Interviewer: The target is a DUF86 domain-containing protein from Aurantimonadaceae, possibly just one domain of it.

Target sequence: MNKELREVLSALHEACARVARLSGRMSWESVRDDEVHELALAKAIELVGEMAYQLRGGFPDFVAAHPDIPFVEAATMRHRLVHSYDTLDPRRLWLTATTSVPKLRRQLEPILIDVGEPLS

The 83-residue starting minibinder: PSEDIVDELFFQWAERLEDVRGRSLEEKVEALADFFRSFVEENGLSDTEELFAALRRDAREVKGAGNAELEELLDALERALRQ

The two are predicted to dock like this:
């Protein structure tokens, strides 16, 4: 596997792991009611999207070879977090953090294990 | 400060916010000011005005309840760090 590809995949997995660590210390109610929780979680998810965007742009053949992993959807994840007028939607944010990102994290692990990358 | 440093501050702040939930503004400032001072020192941030401008910019992206409270807290923390 290309070194740059491996580095971006590892960074993407680590970004997913951060979302899990943050959301594990939060609740729906705290994300709904506390702007610092909302912002921190949104920033962590934006990093997931950024890494997926870099993967899609830099390694399109790799992305095409893994159609069951939602790299394209992950790269646009930020856009699904907002309501009309480009404001954060805490319900969409929480669902993304607790469903979509954990699923992406699990889907990346077999690839990273096959290339000998440590999992965080 | 870079966006990575600002993001890390919010990550660390989020971990501490449970300890101050429901407290008054003054109590929140008292609990958080030492954290902010330590963070500034550890990351070599010489311009706290620029840091707080970045924090206020990010705070304005939130439309949920309590946004005005976050802006007020940031103002109070900045004053506390200037003392």
């Amino acid at each position: 596997m290309n070194k740059e590809l491996r580095e971006v995949l590892s960074a993407l997995h680590e970004a997913c792991a951060r979302v899990a660590r943050l959301s594990g210390r939060m609740s729906w109610e705290s994300v709904r009611d506390d702007e610092v929780h909302e912002l921190a979680l949104a920033k962590a998810i934006e990093l997931v999207g950024e890494m997926a965007y870099q993967l899609r742009g830099g390694f399109p053949d790799f992305v095409a070879a893994h159609p069951d992993i939602p790299f394209v959807e992950a790269a646009t994840m930020r856009h699904r977090l907002v309501h009309s007028y480009d404001t954060l939607d805490p319900r969409r944010l929480w669902l993304t953090a607790t469903t979509s990102v954990p699923k992406l994290r699990r889907q990346l692990e077999p690839i990273l294990i096959d290339v000998g990358e440590p999992l965080s | 400060p870079s966006e990575d440093i600002v993001d890390e501050l919010f990550f660390q702040w989020a971990e501490r916010l449970e300890d101050v939930r429901g407290r008054s503004l003054e109590e929140k400032v008292e609990a958080l000011a030492d954290f902010f001072r330590s963070f500034v020192e550890e990351n070599g941030l010489s311009d706290t005005e620029e840091l707080f401008a970045a924090l206020r910019r990010d705070a304005r992206e939130v439309k949920g309840a309590g946004n005005a409270e976050l802006e007020e807290l940031l103002d109070a923390l900045e004053r506390a760090l200037r003392q």

How does it sit?

Designer: Binder helix 1 lays F10, F11 and W13 on a largely nonpolar target patch that includes L22, V36, L39 and A40. Binder D7 and D58 form salt bridges with target K43, and binder E8 with target R18. Helices 3 and 4 meet the target around E35. All structures and binding effects here are computed, not measured.

Interviewer: What does L17F do? This binder loop leucine rests on target V36.

Designer: It is predicted to be helpful and becomes the reference, the best design so far. The phenylalanine makes no lasting target contact, so the contacts leave the gain unexplained.

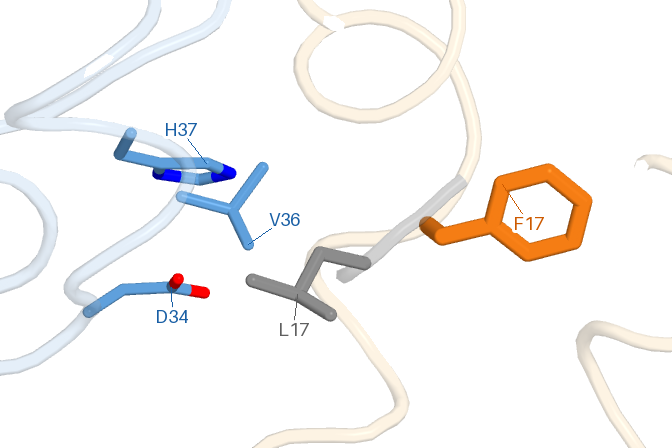
L17F near target D34, V36 and H37, with the old side chain gray, the new one orange and target residues blue. In every panel, a dashed line is a polar contact in that particular model; the text goes by what most predictions agree on, which may be fewer bonds.

Interviewer: And N67F, in helix 4, where the asparagine now only grazes target E35?

Designer: The calculation favors it, and it is kept. The ring lies against E35, perhaps covering the nonpolar stem of that side chain.

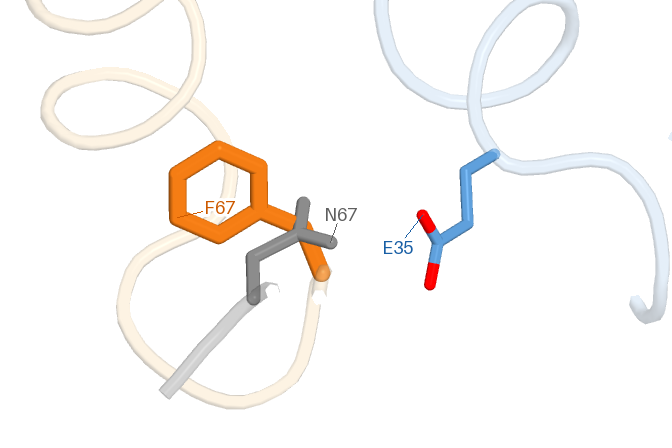
N67F beside target E35.

Interviewer: D58W replaces the helix 3 aspartate that pairs with target K43.

Designer: It is predicted to be harmless but no help, so the reference stays. Tryptophan lies on target L39 and K43, while binder F10 loses both and D7 loses its salt bridge. Gains and losses may cancel.

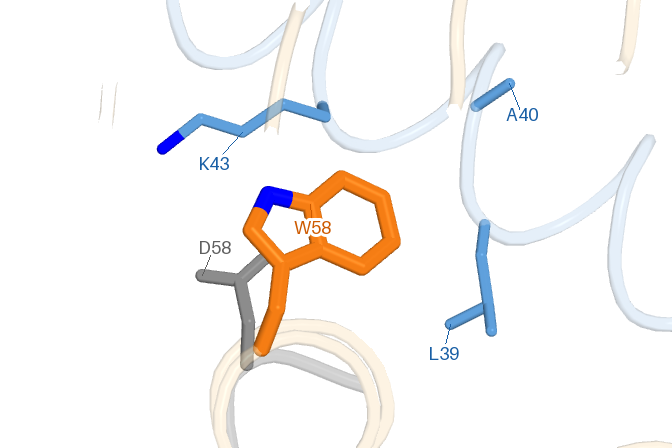
D58W with target L39, A40 and K43.

Interviewer: F17L restores the loop leucine, where phenylalanine just brushes target H37.

Designer: That is a far poorer predicted binder. Leucine settles against H37, but binder E15 loses target R21 and L22. The ring may help indirectly, by positioning the end of helix 1.

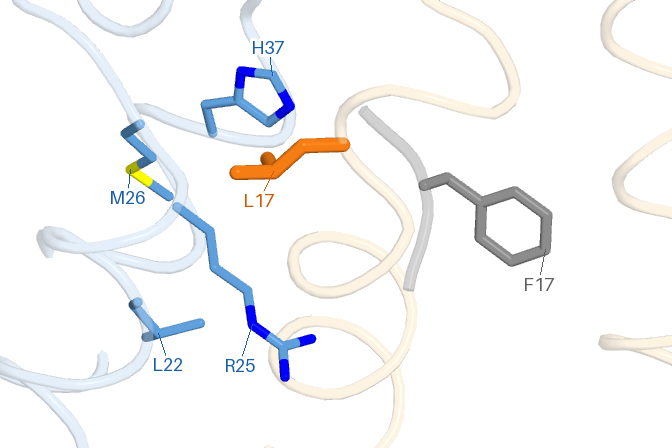
F17L with target L22, R25, M26 and H37.

Interviewer: What about D58H, again replacing the aspartate paired with target K43?

Designer: This mutant is a better predicted binder and the new reference. Histidine rests on K43, and the backbones of binder V62 and A68 gain hydrogen bonds to target R78 and E35. A salt bridge here seems dispensable, and the benefit may lie in how neighboring residues settle.

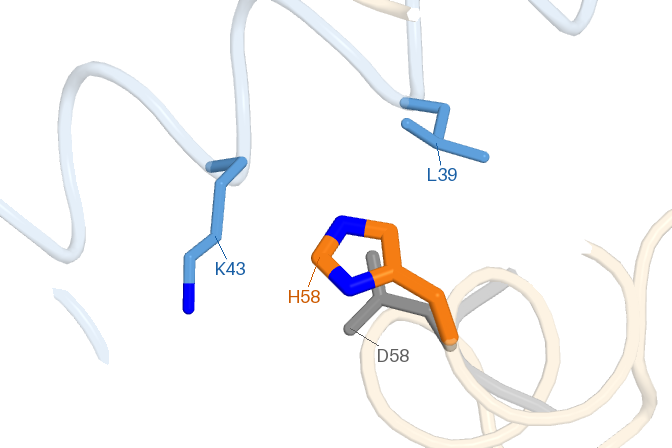
D58H with target L39 and K43.

Interviewer: E15N changes a helix 1 glutamate that pairs with target R18 and R21 and touches L22 and R25.

Designer: It is disfavored by the calculation. Asparagine keeps only a hydrogen bond to R25, the binder shifts, and its F11 leaves target A40, K43 and A44. A short, neutral side chain probably holds this arginine cluster less well.

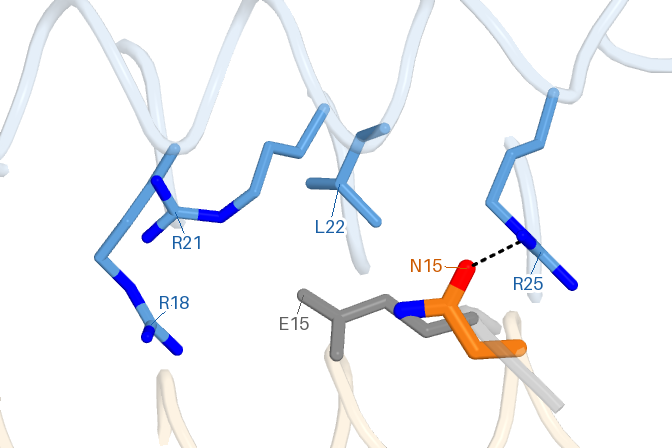
E15N with target R18, R21, L22 and R25.

Interviewer: F10W enlarges the helix 1 ring that sits on target L39.

Designer: The prediction is that it is very harmful. Tryptophan reaches target V36 as well as L39, but binder E8 loses its salt bridge to target R18, and the F17 backbone its hydrogen bond to target H37. The extra bulk may unsettle helix 1 in this setting.

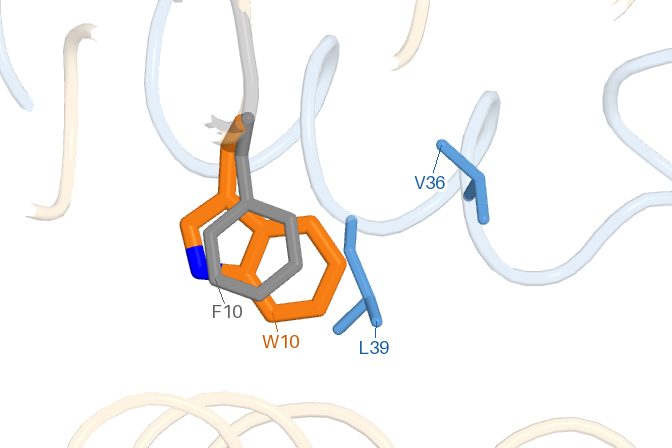
F10W with target V36 and L39.

Interviewer: And F10W/E15N, changing both the ring on target L39 and the glutamate among the target's arginines?

Designer: The calculation strongly disfavors the pair. W10 touches target V36 and L39, and N15 has just a backbone hydrogen bond to target R25. The binder shifts, and its F67 comes off target E35. Each mutation is unfavorable alone, and neither appears to compensate for the other.

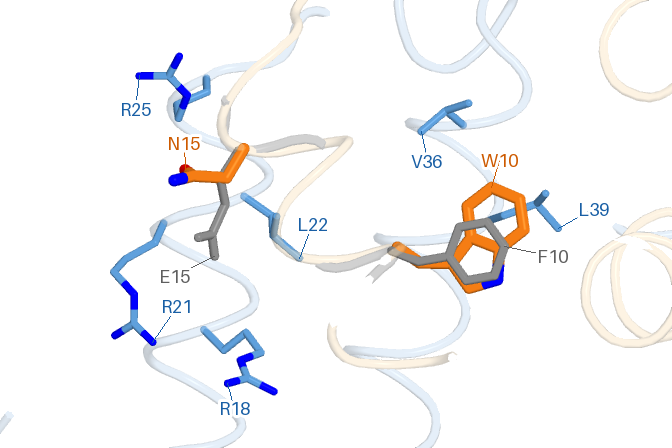
F10W/E15N with target R18, R21, L22, R25, V36 and L39.

Interviewer: In F10W/F67T, the old rings both touch target L39, and F67 also covers E35 and E38.

Designer: This is a better predicted binder, and both mutations enter the reference. W10 now lies on target L39 and A40, while T67 hardly reaches E35. Binder H58 and A59 close onto L39, with H58 hydrogen-bonding to its backbone. Removing one ring may make room for enlarging the other, but without F67T alone the credit cannot be divided.

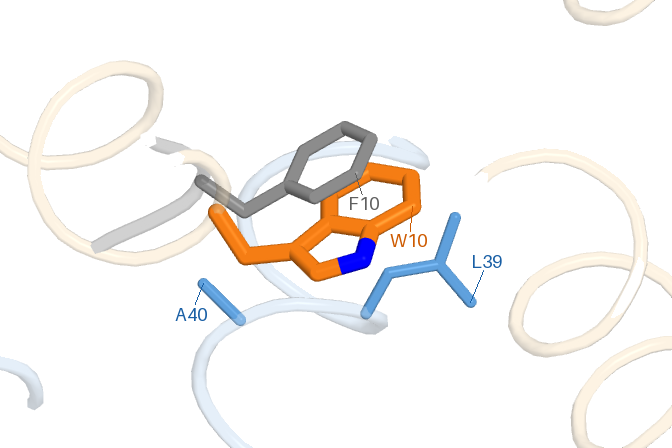
F10W, from the F10W/F67T mutant, with target L39 and A40.

Interviewer: What of E8H/K63R? Binder E8 pairs with target R18, and K63, in helix 3, lies along target E35 and E38, pairing with E38.

Designer: Together they are predicted to be very harmful. H8 has no stable contact, although R63 pairs with both glutamates and touches target L39. Binder W10 also loses target A40. Losing the R18 salt bridge is a plausible cause, but either mutation could be responsible.

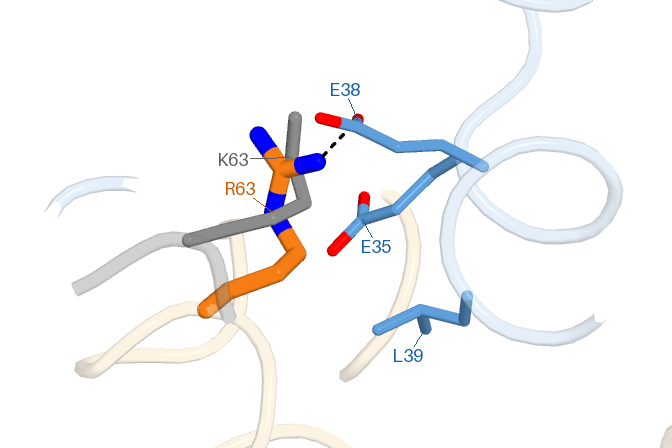
K63R, from the E8H/K63R mutant, with target E35, E38 and L39.

Interviewer: R60K changes a helix 3 arginine with no lasting target contact.

Designer: The calculation is indifferent, and the reference stands. Lysine also stays clear of the target and keeps the charge, which probably explains the tolerance.

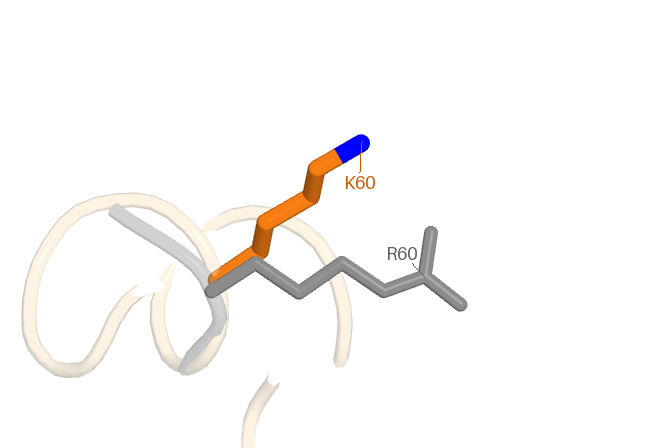
R60K, with no target residue close enough to draw.

Interviewer: Next door, A59P replaces an alanine resting on target L39.

Designer: It is heavily disfavored by the calculation, which finds no reliable binding arrangement. Proline lacks the backbone NH that a helix uses for hydrogen bonding, so it probably distorts helix 3.

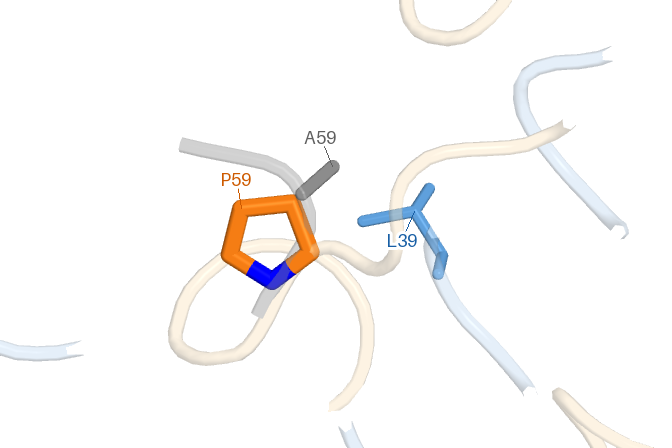
A59P laid onto the earlier design's pose, beside target L39.

Interviewer: How does K63N fare, replacing the lysine on target E35 and E38?

Designer: It is a much poorer predicted binder. Asparagine merely skims target E35, L39, T87 and L88. It likely lacks both the reach and the charge to engage E38.

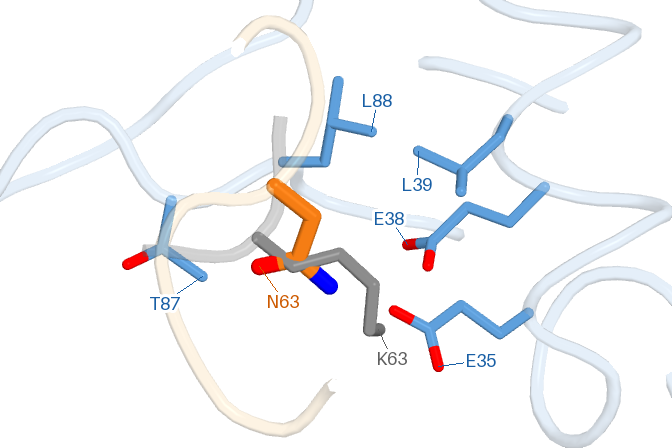
K63N with target E35, E38, L39, T87 and L88.

Interviewer: H58L removes the histidine that touches target L39 and K43 and bonds to the L39 backbone.

Designer: It is predicted to be harmless, with no gain, so H58 stays. Leucine makes no persistent contact, but binder W10 and A14 gain hydrogen bonds to target V36 and H37. These may compensate, suggesting the histidine's own contacts are not essential.

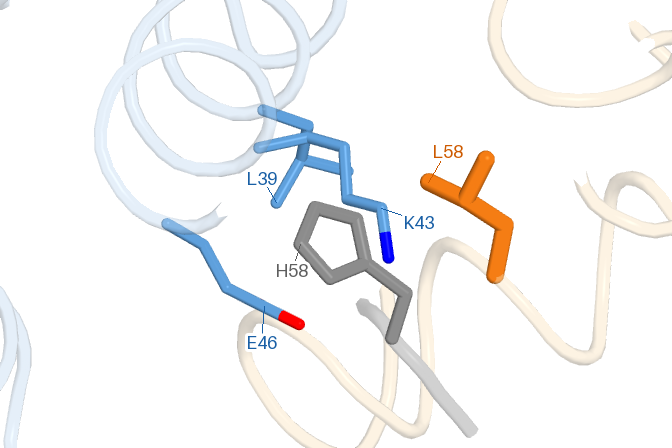
H58L with target L39, K43 and E46.

Interviewer: V62A trims a helix 3 valine that sits against target L39, A42 and L88, with a backbone hydrogen bond to L88.

Designer: The calculation disfavors it by a wide margin. Alanine keeps only L39, and binder A59 and K63 lose contacts too. Valine's branches probably fill a nonpolar hollow that a methyl group cannot.

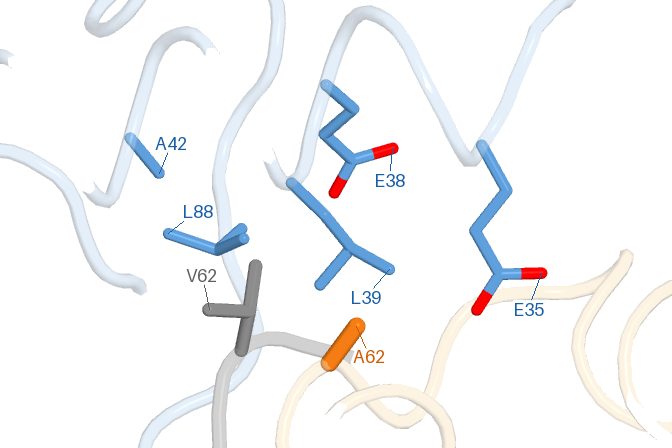
V62A with target E35, E38, L39, A42 and L88.

Interviewer: K63I puts a branched hydrocarbon where lysine pairs with target E38 and leans on E35.

Designer: That is predicted to be very harmful. Isoleucine touches target E35, E38, L39 and L88, but the salt bridge is gone, as is binder V62's bond to L88. Nonpolar contact apparently cannot replace charge beside these glutamates.

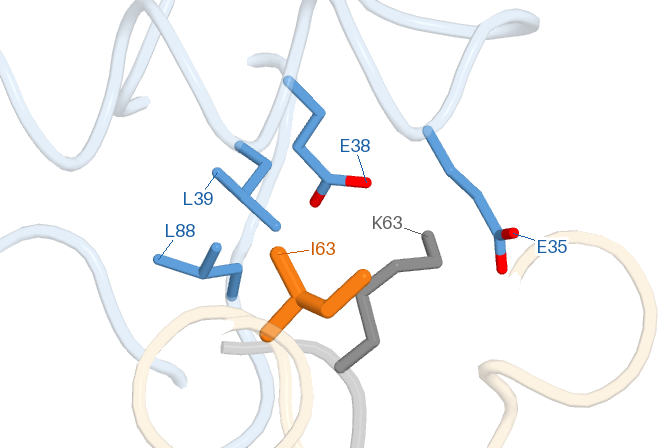
K63I with target E35, E38, L39 and L88.

Interviewer: And A14L? This helix 1 alanine lightly touches target M26, V36, H37 and A40.

Designer: It is a far poorer predicted binder, with no dependable placement on the target. The helix probably approaches too closely here to accommodate leucine.

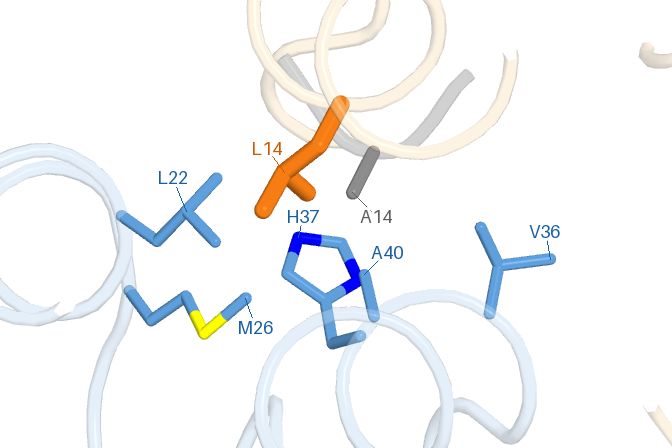
A14L with target L22, M26, V36, H37 and A40.

Interviewer: D7Y replaces the helix 1 aspartate that lies against target K43 and pairs with its charge.

Designer: The calculation strongly disfavors it. Tyrosine still touches K43 but forms no salt bridge, and binder H58 loses target L39. Both lost charge and added bulk could contribute.

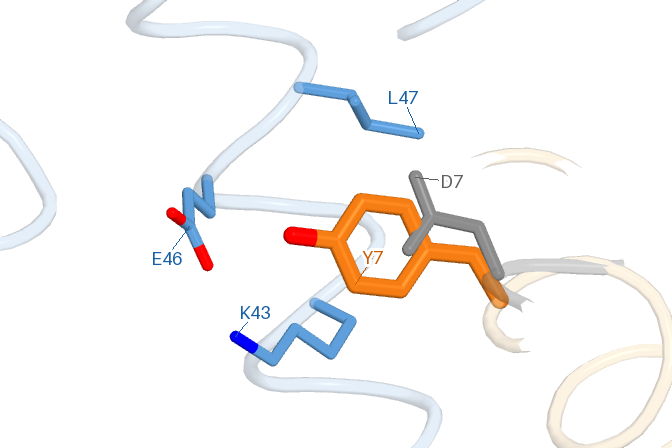
D7Y with target K43, E46 and L47.

Interviewer: F11W enlarges the helix 1 ring nestled among target R18, L22, A40, K43, A44 and L47.

Designer: It is predicted to do considerable harm. Tryptophan keeps those neighbors and adds a hydrogen bond to the A40 backbone, yet binder H58 loses target L39. The larger ring may alter how the binder seats.

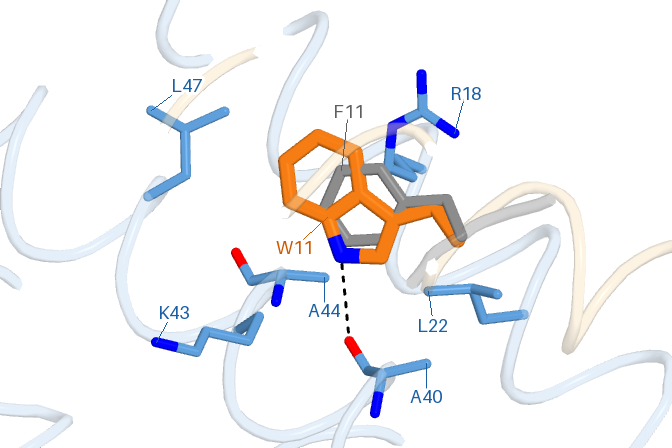
F11W with target R18, L22, A40, K43, A44 and L47.

Interviewer: Which design is best overall?

Designer: The one carrying F10W/L17F/D58H/N67T relative to the start. It is a far better predicted binder, and its interface is modelled with confidence.

Final sequence: PSEDIVDELWFQWAERFEDVRGRSLEEKVEALADFFRSFVEENGLSDTEELFAALRRHAREVKGAGTAELEELLDALERALRQ

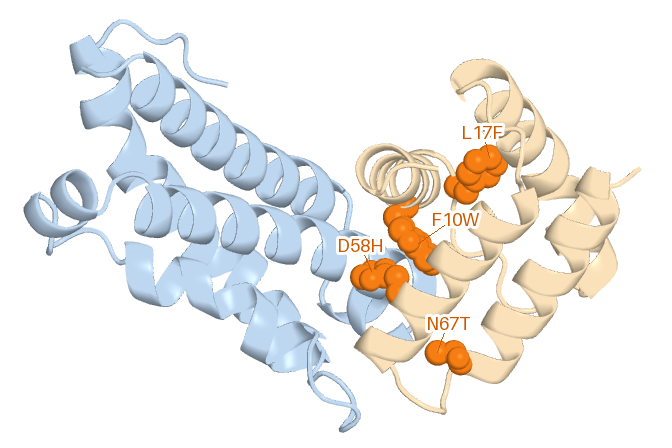
The final complex, with the target pale blue, the binder pale orange and side chains that differ from the start as orange spheres.

Interviewer: So what does this target want from a binder?

Designer: The predictions favor a closely fitted nonpolar center: binder F11 between target L22 and L47, a small residue at 14, and V62 against target L39, A42 and L88. They favor tryptophan at 10 alongside threonine at 67, but not alongside phenylalanine, and phenylalanine over leucine at 17. Around the center they favor complementary charges: binder D7 for target K43, E15 and probably E8 for the target's arginines, and K63 for target E38. Binder positions 58 and 60 allow some variation. The calculations argue against proline at 59, extra bulk at 11 or 14, trimming V62, and neutral replacements at 7, 15 or 63, even ones that add contacts.